# Tuning a nanobody against arsenate reductase

The target was arsenate reductase from Marinoscillum: MEIAENEMLFIYDSNDLQDREALAYAKSLKHYHVKALDVRKHTFTEWQLEEILERLEMEPDDLINQRSAVYLEEYVGVELSREDALKAIRKHTDLIRTPVAIYHDTARLIGSSYEFIKKEM

The starting nanobody, numbered sequentially rather than by an antibody scheme, was: QVQLQESGGGLVMTGGSLRLSCAVSGRTDILNAMAWFRQAPGKEREFVSGMGPGGSRTYSADSVKDRFTISRDKTKNTVYLQMNSLKPEDTAVYYCAAGEEYSRRGLPRPDEMDYWGQGTQVTVSS

The predicted pose of the binder on its target:
């Protein structure tokens, strides 16, 4: 997965209003061409997931949103190996903590769209 | 809001061990980063050990890397710092900190944390 110096990879959940607002803000930044990946529509390859995890310095379990509906319905109380966690994310991309922004030497799991705006000004 | 309360500090001899606890309460659902910092008299607050959102990946400053371990008990909303092989230079006030955002651009800095505990004193005697 290659990200040019003027590009930002933005991983978000289109069903989440705050994620949509954060994406709109990211697109308004004139320094970057935003490549948006909607977890509802995008199928991550194993290589894409491994790169995301490497950039964030996370294990697969760290990237799983344990408050997501799919987690609570299918995975609560289930102990997942590294391999099983990767398979789960590939099967249910809405397990991923969002939004994530990757650009330059930075990978961020964004807290609130207001703080994202302030830090990128 | 989020409240953090440290406990477990005290006086210990060189070579001894202590376990610090950080009770986390309030809106814990918004937290994506947890860390311990410390501050010795006349020094700036420095990073000790931290963890990411799921608690699976942890990381520590080089000075404590093989002696201190951060961990979490999800059921009690409590973060721990196990400190082994303590040295006089570990003497400091230890602070628990939490952040709503998680980022990797180097070691965490104090200005990247949103919430702080009041601190607990650790004194290592020779």

All structures and binding outcomes here were computed, not measured.

## 1. M113Y

The binder's M113, in CDR3, had no steady contact with the target. The mutant was predicted to bind better than the starting design and became the current lead. Y113 made no steady contact either, so any benefit was probably indirect. Elsewhere, binder R105 gained a salt bridge to target D105, while binder D29 loosened from target R67.

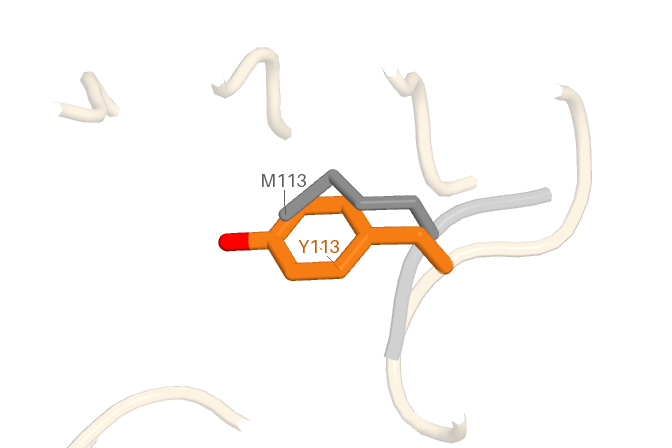
M113Y, with no target residue close enough to draw; close-ups show old side chains gray, new ones orange and target residues blue. Each close-up shows one of several predicted models, with close polar atoms joined by dashes; a bond that most other predictions lack is treated as absent in the text.

## 2. G54R

G54, in CDR2, hydrogen-bonded through its backbone to target D62. The change was a predicted regression from the current lead. Arginine kept that bond, formed a salt bridge with target D61 and hydrogen-bonded to target Q66, but sat near the target's positive R97. Repulsion, along with lost CDR3 contacts to target L56 and A107, may have outweighed the gains.

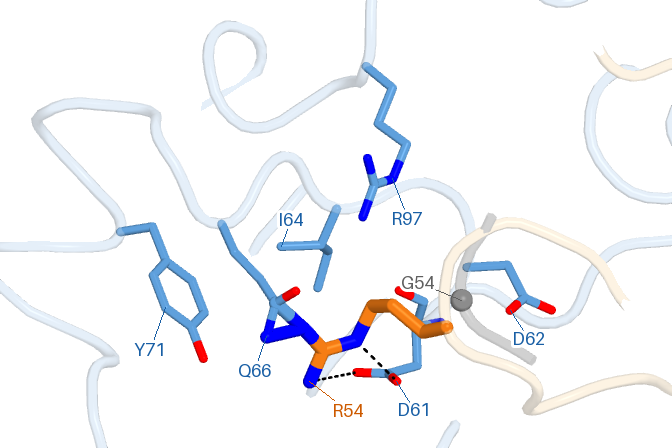
G54R beside target D61, D62, Q66 and R97.

## 3. N32Y, G54F, R57I, Y102K

Binder N32 and Y102 lay against target L109, G54 bonded to target D62, and R57 paired with target E59. Incorporating these changes was predicted to reduce affinity sharply. No reliable binding pose emerged. Losing both a salt bridge and aromatic packing may have been responsible.

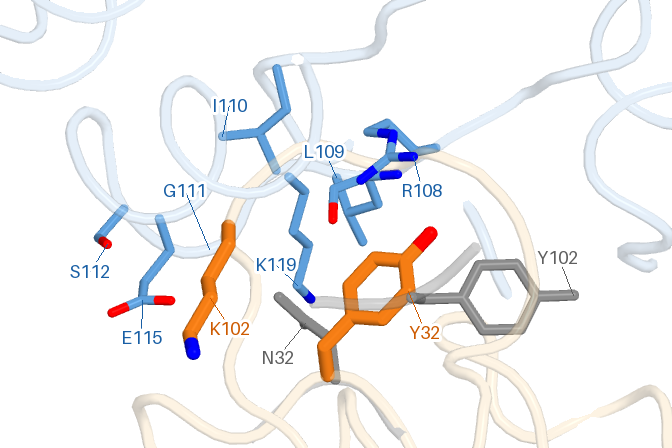
Y102K and N32Y, overlaid on the lead's pose, near target R108, L109 and I110.

## 4. D29Y, N32A, R57I, R104H

Binder D29 grazed target R67, N32 touched target L109, and R57 and R104 formed salt bridges with target E59 and E57, respectively. The mutant lost much of its predicted affinity. Its placement was uncertain, plausibly because neither isoleucine nor mostly neutral histidine could complement that acidic patch.

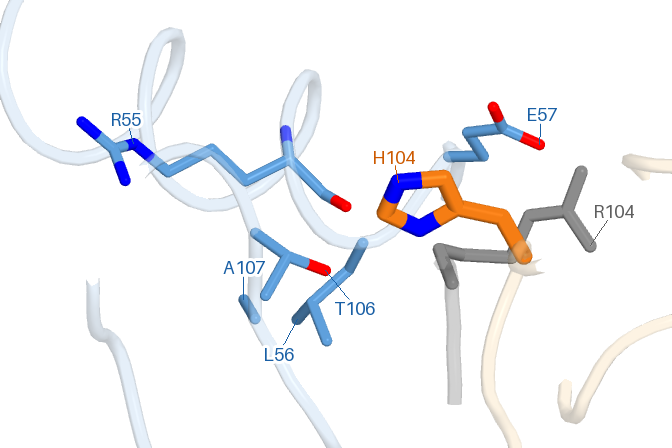
R104H near target L56, E57 and A107.

## 5. I30K, P53V, E101V, R105P

Binder I30 had no steady contact, and P53 rested on target M58 and R97. E101 paired with target R108 and K119, and R105 with target D105 and E120. The mutant was predicted to bind better than the current lead and replaced it.

K30 hydrogen-bonded to target Q18, V53 touched target R97, V101 packed against target R108, E115 and K119, and P105 made little contact. Binder Y59 and E100 gained hydrogen bonds to the target backbone at E57 and G111. These gains may have offset the lost salt bridges, though no change could be credited alone.

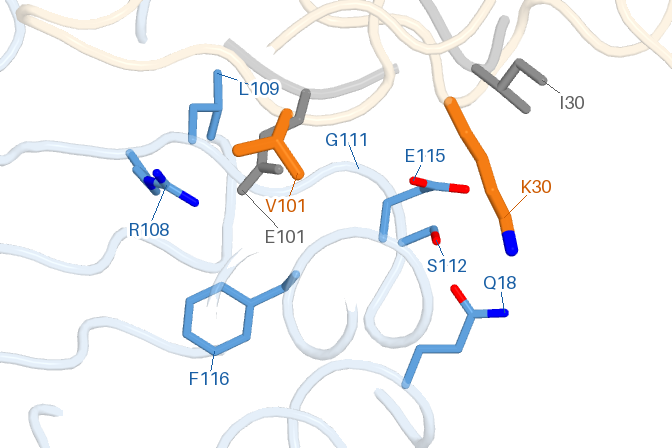
E101V and I30K near target Q18, R108, G111 and E115.

## 6. E100D, Y102R, E112L, D114T

In CDR3, E100 bonded to target G111 and S112, Y102 packed on target L56, M58 and L109, and E112 and D114 paired with target R108 and K119. The result was a large predicted step back from the current lead. No convincing pose was found, perhaps because salt bridges vanished while a charge entered a hydrophobic patch.

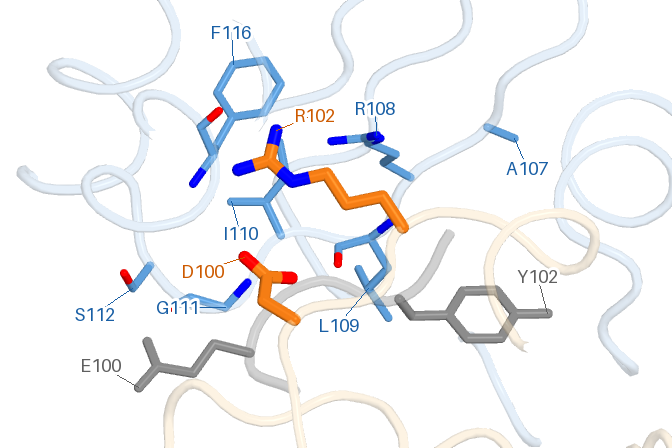
Y102R and E100D, overlaid on the lead's pose, near target L109, G111 and S112.

## 7. V53Y, V101A, P105M, D111Q

Binder V53 touched target R97 and V101 lay against target R108, E115 and K119, while P105 and D111 only brushed the surface. These changes were predicted to lower affinity greatly. Y53 still touched target R97, but A101, M105 and Q111 made only glancing contact. Reduced packing at position 101 and the loss of binder R104's backbone bond to target A107 may have contributed.

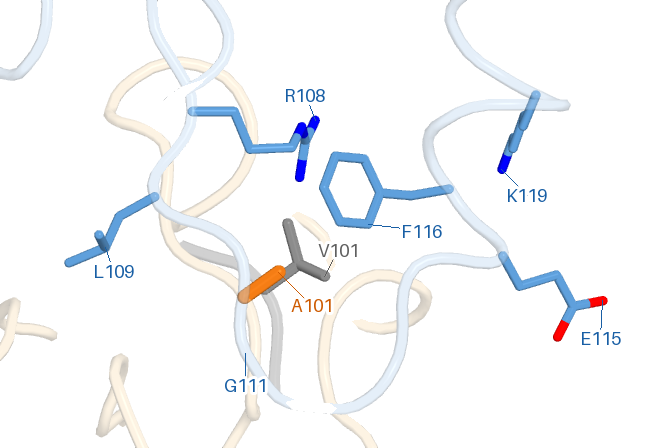
V101A near target R108, E115 and K119.

## 8. K30L, E100Y, Y102S, R104I

Binder K30 bonded to target Q18 and E100 to target S112, while Y102 covered the hydrophobic patch and R104 paired with target E57. This mutant's predicted affinity fell steeply. It had no dependable pose, probably because so many polar and packing contacts were disturbed together.

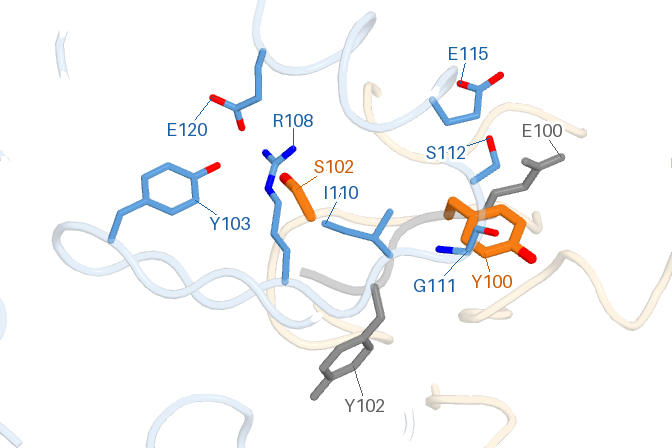
E100Y and Y102S, overlaid on the lead's pose, near target R108, G111 and S112.

## 9. K30I, S56T, V101E, P105R

Binder K30 bonded to target Q18, S56 bonded to target D62, V101 packed near target R108, and P105 skimmed target D105. The mutant was predicted to bind better than the current lead and took its place.

Positions 30, 101 and 105 had returned to their starting residues. I30 made no steady contact, but E101 regained its salt bridge to target R108 and bonded to the target backbone at G111 and F116, while R105 again paired with target D105. T56 preserved serine's contacts, and binder T28 gained a bond to target R67. Restored charge pairing may have helped, though threonine's share could not be separated.

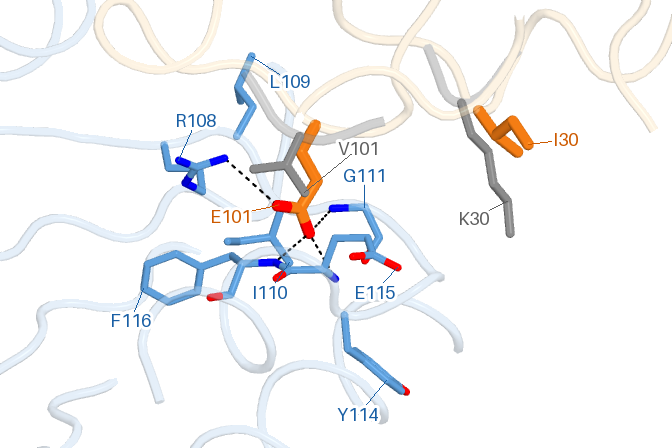
V101E and K30I near target R108, G111 and F116.

## 10. N32R, G54S, S103D, R104E

Binder N32 touched target L109, G54 grazed target D62, S103 hydrogen-bonded to target R108, and R104 paired with target E57. The combination marked a large predicted regression. The pose was unresolved; repulsion between the new E104 and target E57 was one possible cause.

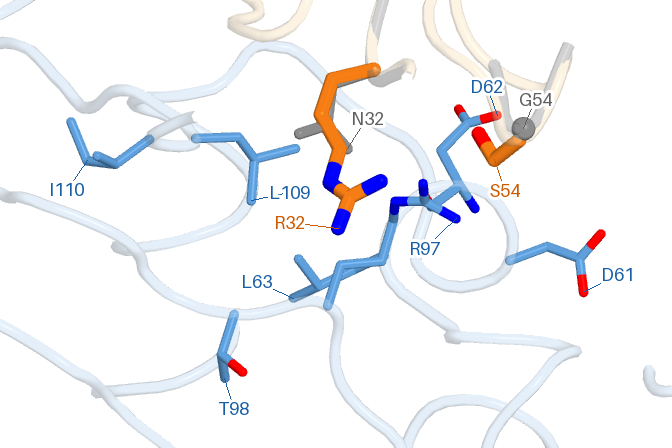
N32R and G54S, overlaid on the lead's pose, near target D62, R97 and L109.

## 11. D29T, L31V, G54S, D114R

Binder D29 rested on target R67, L31 and G54 brushed target R97 and D62, and D114 had no steady partner. Introducing these changes was expected to weaken binding severely. No credible pose remained, which such light contacts did not explain. Position 54 may have needed glycine's flexibility.

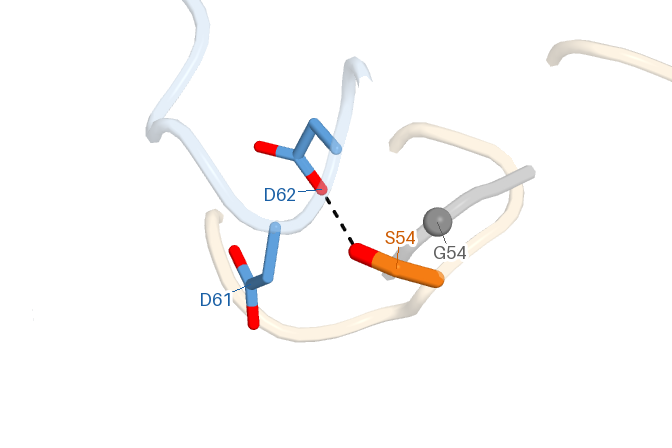
G54S beside target D61 and D62.

## 12. E101P, S103Y, R105V, D114N

Binder E101 and S103 engaged target R108, R105 paired with target D105, and D114 lacked a steady contact. The mutant gave up much of its predicted affinity. It could not be placed reliably. Since an earlier lead had managed without the charges at 101 and 105, proline's rigidity or tyrosine's bulk may have mattered more.

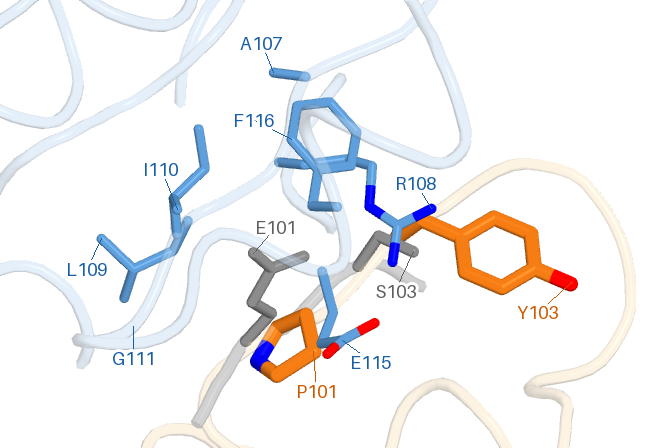
E101P and S103Y near target R108, G111 and F116.

## 13. S103W

Binder S103 touched and hydrogen-bonded to target R108. The mutant was predicted to bind far worse than the current lead. Tryptophan packed on target T106 and R108, but its hydrogen bond went to T106, and binder E112 lost its salt bridge to R108. The large ring probably disrupted the polar network around that arginine.

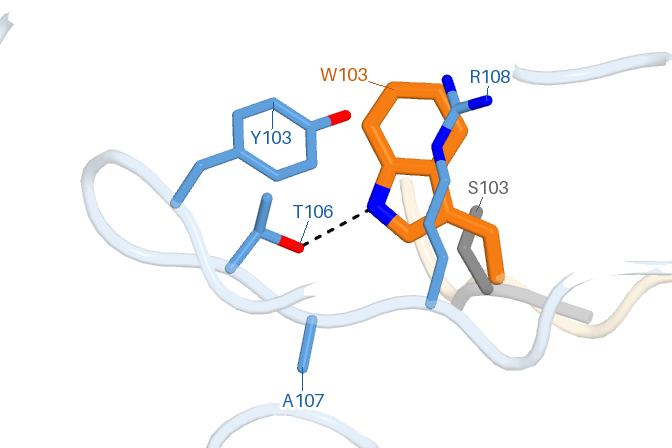
S103W near target T106, A107 and R108.

## 14. Y59S

Y59, in CDR2, hydrogen-bonded to the backbone of target E57. The change was a major predicted setback. No trustworthy pose emerged. Serine retained a hydroxyl but was probably too short to reach the same partner.

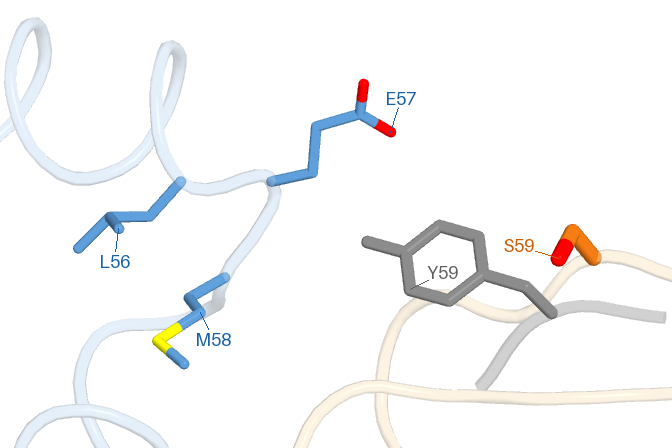
Y59S near target L56, E57 and M58.

## 15. Y102Q

Binder Y102 packed on target L56, M58 and L109 and hydrogen-bonded to the backbones of L56 and L109. Glutamine was predicted to reduce affinity drastically. The pose became uncertain, as in the mutants carrying lysine, arginine or serine here. This isolated change suggested that hydrogen-bonding ability could not replace the ring's packing.

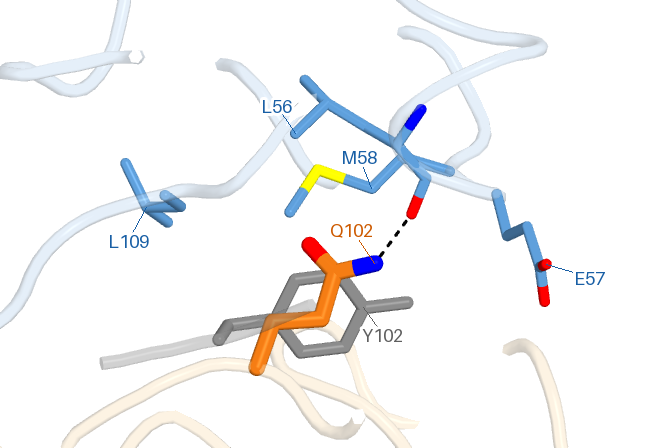
Y102Q near target L56, M58 and L109.

## 16. E101Q, R104K, R105K, D111Y

Binder E101, R104 and R105 formed salt bridges with target R108, E57 and D105, respectively; D111 had no steady contact. The mutant suffered a large loss of predicted affinity. No pose was well supported. The lysines preserved charge, so their different shape, the neutralized glutamate or the added tyrosine could each have contributed.

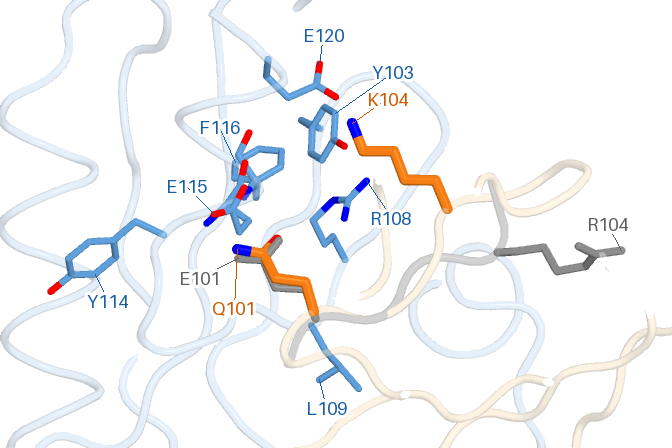
E101Q and R104K, overlaid on the lead's pose, near target R108, E115 and F116.

## 17. L31A, V53P, R57W, R105Q

Binder L31 and V53 grazed target R97, while R57 and R105 paired with target E59 and D105. The mutant was predicted to bind much more weakly than the current lead. Its position was unresolved, possibly because neutral side chains left those acids without partners.

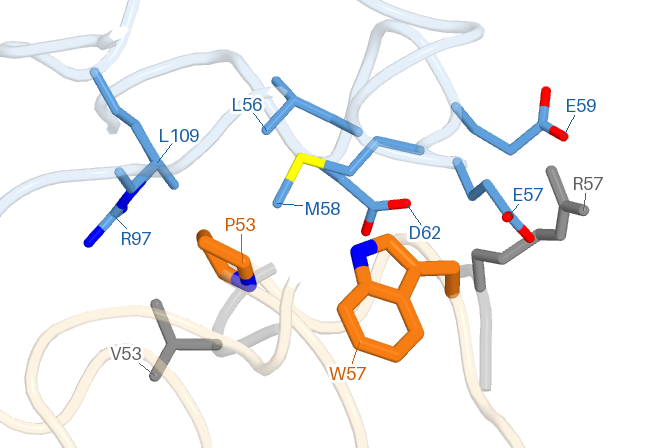
R57W and V53P, overlaid on the lead's pose, near target E59, D62 and R97.

## 18. E112D

Binder E112 formed a salt bridge with target R108. The change was a predicted regression from the current lead. Aspartate kept the charge but made no steady contact, probably because it was too short. Binder S103 also lost its bond to target R108, and R105 its salt bridge to target D105.

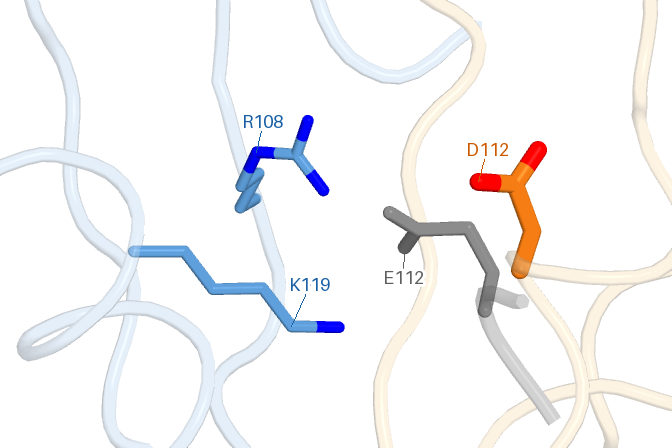
E112D near target R108 and K119.

## What this target wants

The best design was mutant 9, which differed from the start by P53V, S56T and M113Y and was predicted to bind far better, with a confidently modelled interface: QVQLQESGGGLVMTGGSLRLSCAVSGRTDILNAMAWFRQAPGKEREFVSGMGVGGTRTYSADSVKDRFTISRDKTKNTVYLQMNSLKPEDTAVYYCAAGEEYSRRGLPRPDEYDYWGQGTQVTVSS

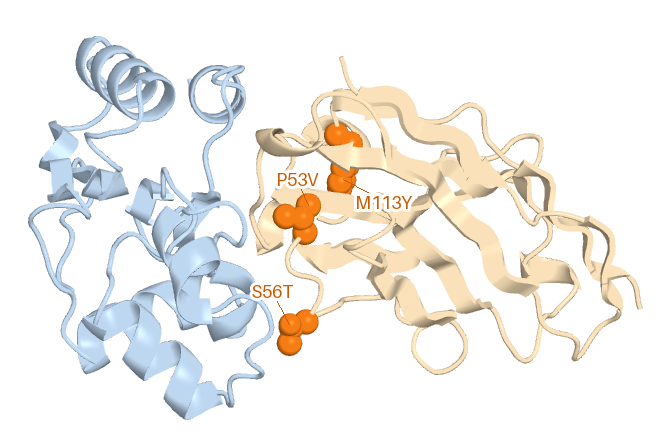
The final complex, target pale blue and binder pale orange, with side chains that differ from the start as orange spheres.

The predictions favored an aromatic anchor, binder Y102, on the target's L56, M58 and L109, surrounded by matched charges. Binder R57, R104 and R105 met the target's acidic E59, E57 and D105, while binder E101 and E112 and the small, polar S103 held target R108. Positions 101 and 105 tolerated uncharged residues in one lead.

In CDR2, the predictions favored glycine at 54, a small hydroxyl side chain at 56 for target D62, and tyrosine at 59 to reach the target backbone. They argued against losing the rings at 59 or 102, adding bulk at 103, shortening the acid at 112, or placing a positive charge near target R97. Replacements of R57 and R104 also fared poorly, though only ever alongside other changes.